The target is an HPr family phosphocarrier protein from Blautia.

Target sequence: MTTANKTIKINDIEAAKKLVSAAVRCPFDIDIVSKGKIFIDAKSILGVLSLGIEEPLELKYEGYDENFESIVSSMLS

Starting minibinder sequence: SEEDEAILDKALPEARALVKYQKENLSPEELAGLDPKMQAIFDGLSRIAKGNERILESIRSIMYDFFFN

The two are predicted to dock like this:
């Protein structure tokens, strides 16, 4: 069982699209936590857009997907 | 692009359902509190839809429903 908690920053709309596209291919849930209390489904482009593109965000998930990890690593803050 | 269209094909029905839910269930004060969040959503969707006037018209219709209906 792999548990992950990572801090990312989404710098533009292209990054938001990449994150969501990679997340929807994962068989496990992926949560984005904003300001320690707002939980958004990383598989929802509406949710991601609602958070503001330039804010640091926490990703929380239990699972591993090589493609998703590659995309996330490009956004680590 | 095909990827952009796929994102928008899913997002537009979700946005319509979201706005309908909000207008039917939230007070005017709660709706006003959502203005910045919804503006960010509509701006983002419009950026993804850049160059597709049919989709942009759909986004504007949903935005109008939220802000003015």
């Amino acid at each position: 069982m792999t548990t992950a908690n990572k801090t990312i920053k989404i710098n533009d709309i292209e990054a938001a699209k990449k994150l969501v596209s990679a997340a929807v291919r994962c068989p496990f849930d992926i949560d984005i936590v904003s300001k320690g209390k707002i939980f958004i489904d990383a598989k929802s482009i509406l949710g991601v857009l609602s958070l503001g593109i330039e804010e640091p965000l926490e990703l929380k998930y239990e699972g591993y997907d090589e493609n998703f990890e590659s995309i996330v690593s490009s956004m680590l803050s | 692009s095909e990827e952009d269209e796929a994102i928008l094909d899913k997002a537009l029905p979700e946005a319509r359902a979201l706005v309908k839910y909000q207008k039917e269930n939230l007070s005017p004060e709660e709706l006003a509190g959502l203005d910045p969040k919804m503006q960010a959503i509509f701006d983002g969707l419009s950026r993804i839809a850049k160059g597709n006037e049919r989709i942009l018209e759909s986004i504007r219709s949903i935005m109008y429903d939220f802000f003015f209906n």

All structures here, and each edit's effect on binding, are computed rather than measured.

## Round 1: Glu14→Lys

Computed for Glu14→Lys: much weaker binding to the target. Binder Glu14, on helix 1, only brushes target Ser44 and Leu46, yet the lysine variant cannot be placed reliably. The charge reversal may matter, but such light contacts do not explain the loss. The starting design remains the template.

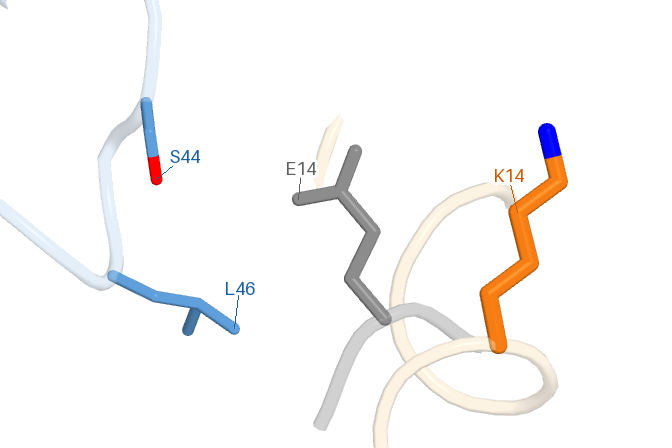
Glu14→Lys overlaid on the earlier pose, with the old side chain gray, the new one orange, and target Ser44 and Leu46 blue. The close-ups each come from a single predicted structure, whose polar contacts are dashed; the description keeps to bonds found in a majority of the models.

## Round 2: Ile48→Glu

Predicted binding under Ile48→Glu is severely impaired. Binder Ile48, on helix 2, rests against target Ile13, Lys17 and Ile45, whereas the variant has no dependable pose. Burying a carboxylate between two isoleucines probably costs more than the nearby lysine can repay.

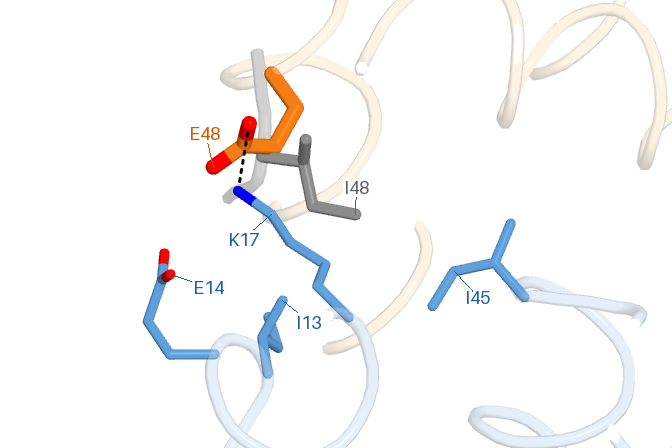
Ile48→Glu beside target Ile13, Glu14, Lys17 and Ile45.

## Round 3: Ala11→Thr

In terms of modelled binding, Ala11→Thr is a large step backward from the template. Binder Ala11, on helix 1, grazes target Ile45 and Leu46. With threonine the docking becomes uncertain, suggesting that a branched, partly polar side chain fits poorly beside these hydrophobic residues.

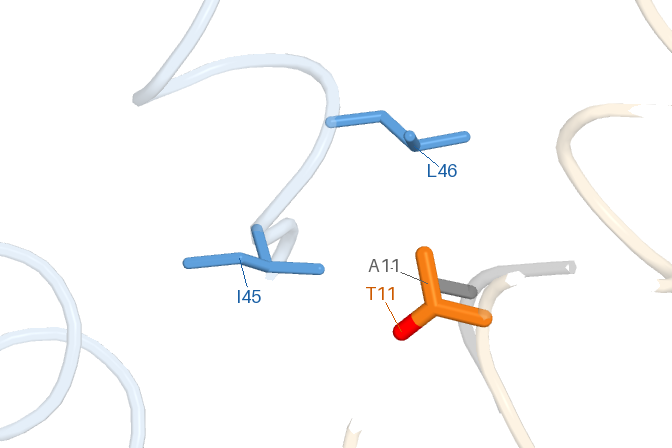
Ala11→Thr beside target Ile45 and Leu46.

## Round 4: Ala15→Phe

When Ala15→Phe is introduced, the complex is predicted to be far weaker. The methyl of binder Ala15, one turn further along helix 1, lies against target Leu46. No convincing complex emerges with phenylalanine, whose ring may be too large for that space.

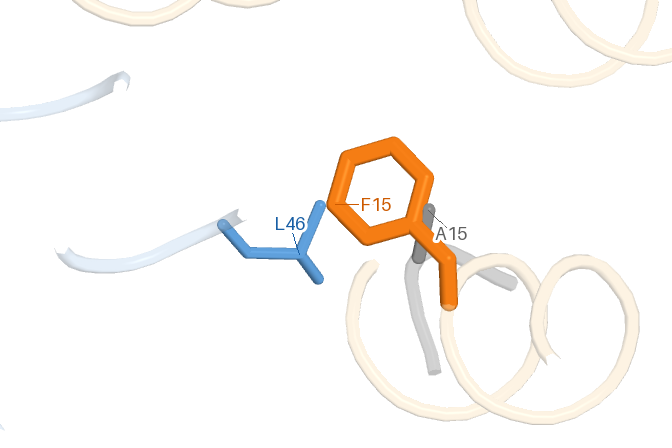
Ala15→Phe overlaid on the earlier pose, with target Leu46.

## Round 5: Gly44→Ile

Against the target, the Gly44→Ile variant is expected to perform far worse than the template. Binder Gly44, on helix 2, skims target Ile13 and Leu49. Isoleucine matches their chemistry but leaves the binding mode unresolved, perhaps because its bulk holds the helix away.

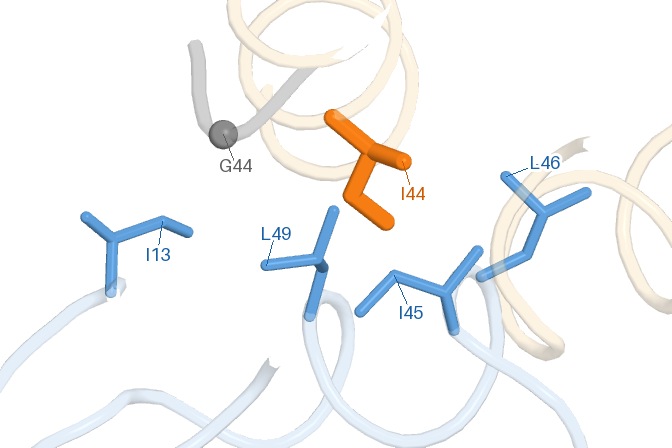
Gly44→Ile overlaid on the earlier pose, with target Ile13, Ile45, Leu46 and Leu49.

## Round 6: Ile48→Lys

Computed for Ile48→Lys: a steep drop in binding. No trustworthy arrangement replaces the isoleucine's packing against target Ile13, Lys17 and Ile45. Both charges have now fared badly here, which points to a need for a nonpolar side chain.

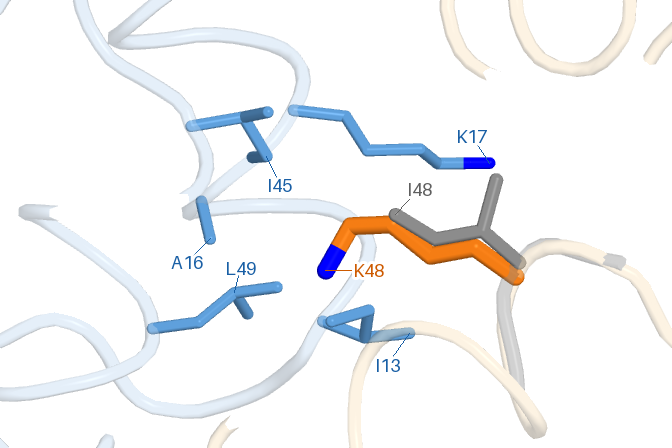
Ile48→Lys overlaid on the earlier pose, with target residues including Ile13, Lys17 and Ile45.

## Round 7: Ile41→Gln

Modelled binding under Ile41→Gln is greatly impaired. Binder Ile41, on helix 2, presses against target Leu49 and Ser50, while the variant's placement is uncertain. A flexible, polar glutamine probably covers the leucine less well.

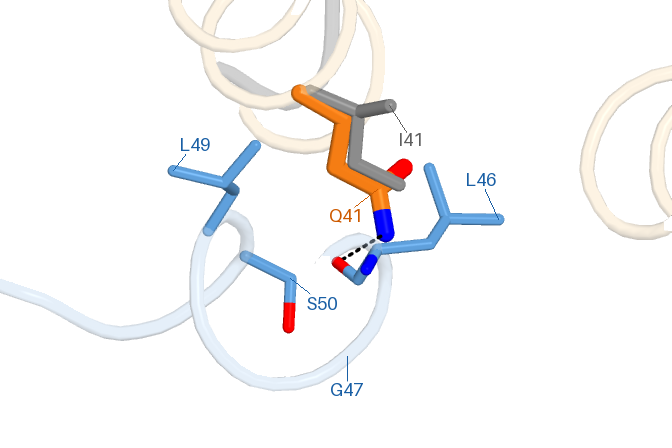
Ile41→Gln beside target Leu46, Gly47, Leu49 and Ser50.

## Round 8: Gly44→Leu

For predicted binding, Gly44→Leu is a major setback. Glycine's light contact with target Ile13 and Leu49 gives way to an ill-defined complex. Leucine branches further from the backbone than isoleucine, so size is the likelier shared problem.

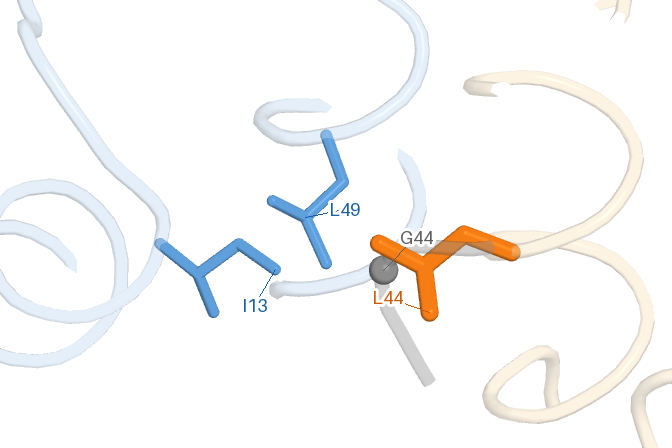
Gly44→Leu beside target Ile13 and Leu49.

## Round 9: Glu14→Tyr

With Glu14→Tyr introduced, the computed complex is much weaker. The glutamate sits just within reach of target Ser44 and Leu46, and the tyrosine variant finds no reliable fit. Since a neutral replacement also loses, the carboxylate itself may be useful. The template is still the starting design.

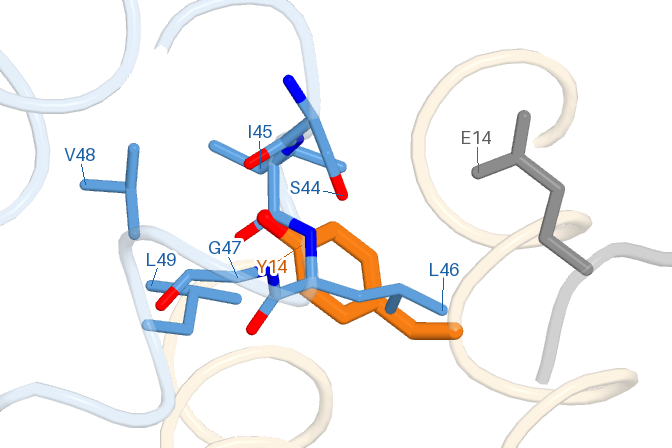
Glu14→Tyr overlaid on the earlier pose, with target Ser44 through Leu49.

## Round 10: Lys10→Arg

The Lys10→Arg variant is predicted to perform better than the template. Binder Lys10, on helix 1, hardly reaches target Lys43. Arginine hydrogen-bonds to that residue's backbone and leans on target Val24, plausibly helped by its longer reach and several hydrogen-bond donors.

Elsewhere, binder Asp4 gains packing against target Lys17, while binder Glu14 now hydrogen-bonds to target Ser44 and rests on Leu46. This variant becomes the template.

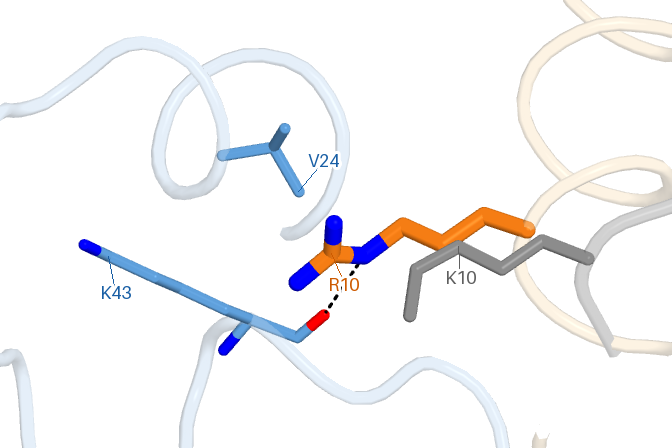
Lys10→Arg beside target Val24 and Lys43.

## Round 11: Gly44→Ala

Computed for Gly44→Ala: weaker binding to the target. The new methyl sits against target Ile13 and Leu49, which glycine only skims. However, binder Glu14 and Ile41 both lose their packing with target Leu46, and binder Ile7 trades target Lys17 for Ser21. Even a methyl seems to disturb how the helices sit, consistent with the heavier losses from larger residues. Glycine stays.

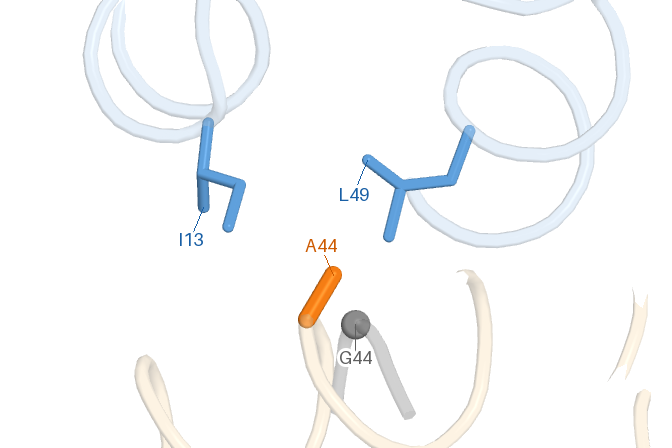
Gly44→Ala beside target Ile13 and Leu49.

## Round 12: Asp9→Arg

Binding under Asp9→Arg is predicted to suffer badly. Binder Asp9, on helix 1, has no lasting contact with the target, yet the arginine variant cannot be docked with confidence. The contacts offer no explanation, and the edit is dropped.

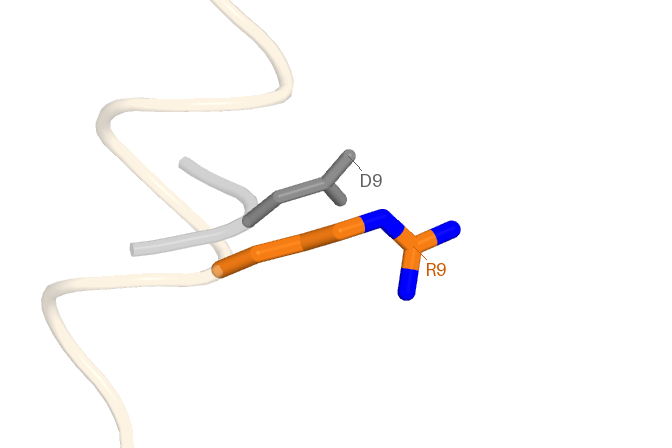
Asp9→Arg, with no target residue near enough to draw.

## Round 13: Glu14→Phe

In computed binding, Glu14→Phe falls far behind the template. The glutamate hydrogen-bonds to target Ser44 and lies against Leu46, whereas the variant lacks a credible pose. Phenylalanine might suit the leucine, but it cannot keep the hydrogen bond, a likely part of the loss.

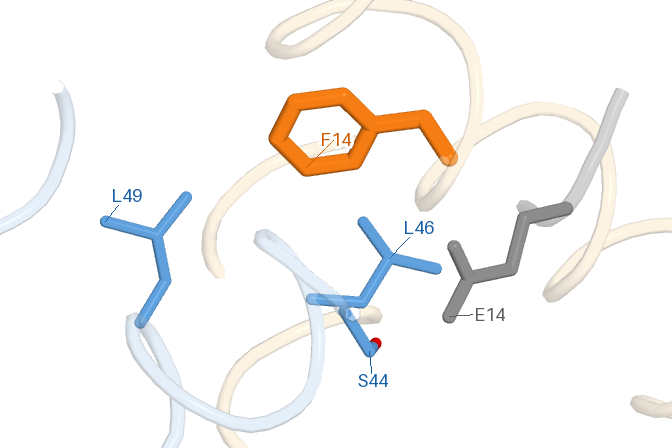
Glu14→Phe overlaid on the earlier pose, with target Ser44, Leu46 and Leu49.

## Round 14: Pro13→Arg

When Pro13→Arg is introduced, the modelled complex is tighter. Neither residue holds a steady target contact, so the effect appears indirect. Proline lacks the backbone NH that helical hydrogen bonding needs, and replacing it may let helix 1 settle differently.

Salt bridges form from binder Glu3 to target Arg25 and from binder Arg10 to target Asp41. Binder Ile7 exchanges target Lys17 for Val20, while binder Glu14 and Ala15 give up packing against target Leu46. The template now carries Lys10→Arg + Pro13→Arg.

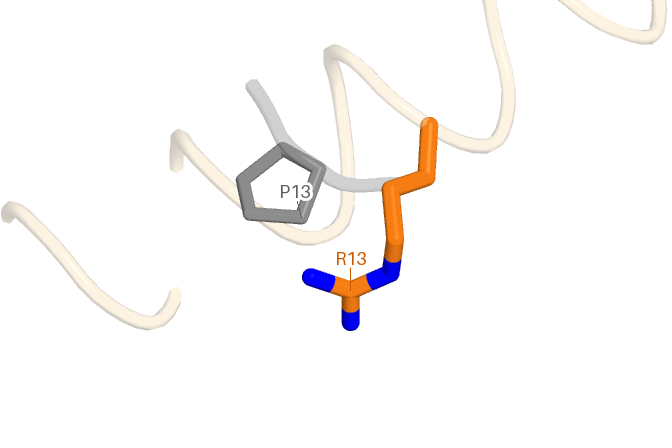
Pro13→Arg, with no target residue near enough to draw.

## Round 15: Glu14→Tyr

On this background, the Glu14→Tyr variant is expected to perform much worse than the template. Glutamate still hydrogen-bonds to target Ser44, and tyrosine again leaves the pose in doubt. Its hydroxyl, at the end of a rigid ring, is probably a poor substitute for the carboxylate.

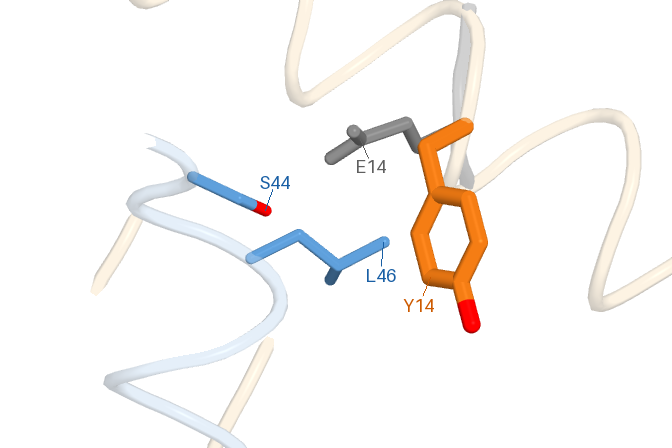
Glu14→Tyr overlaid on the earlier pose, with target Ser44 and Leu46.

## Round 16: Arg10→Tyr

Computed for Arg10→Tyr: far weaker binding. Arginine pairs with target Asp41 and rests on Ser44, while tyrosine meets target Ile45 in a shifted pose.

Binder Glu3 loses its salt bridge to target Arg25 and ends up near the like-charged target Glu14. Binder Asp4 loses its bridge to target Lys17, binder Ile7 leaves target Val20, and both now contact target Ile13. Arginine thus appears to help hold helix 1 in register, and it is retained.

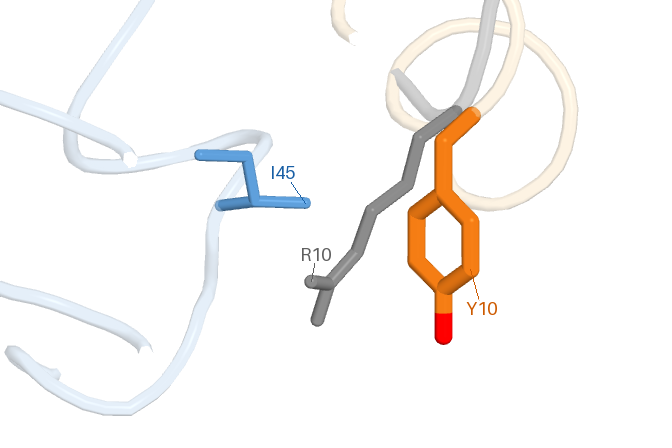
Arg10→Tyr beside target Ile45, with the old binder overlaid on the new pose.

## What the predictions favor

The best design carries Lys10→Arg + Pro13→Arg. It is predicted to bind far better than the starting design, with a confidently modelled interface.

Final sequence: SEEDEAILDRALREARALVKYQKENLSPEELAGLDPKMQAIFDGLSRIAKGNERILESIRSIMYDFFFN

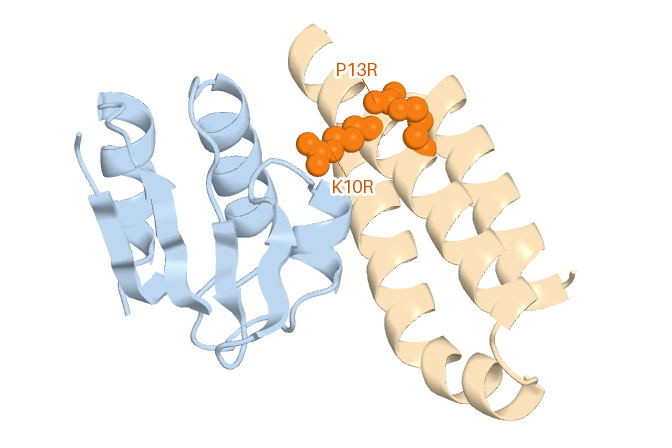
The final complex, with the target pale blue, the binder pale orange, and the Lys10→Arg + Pro13→Arg side chains as orange spheres.

The predictions favor a hydrophobic center bordered by matched polar contacts. On helix 1, binder Ile7 covers target Val20, Ser21, Val24 and Ile45. On helix 2, binder Ile48 meets target Ile13, Lys17 and Ile45, and binder Leu45 meets target Leu49. Binder Ile41 and Lys37 rest against target Ser50, and binder Arg47 against target Ile13.

The polar contacts come from helix 1: acidic residues at binder positions 3 and 4 for target Arg25 and Lys17, arginine at 10 for target Asp41, and glutamate at 14 for target Ser44. Away from direct contact, arginine is favored over proline at binder position 13, but not over aspartate at 9.

The modelled fit also favors keeping binder Ala11, Ala15 and Gly44 small, with even alanine a loss at 44. It argues against a charge at position 48, a polar glutamine at 41, lysine or an aromatic ring at 14, and tyrosine at 10.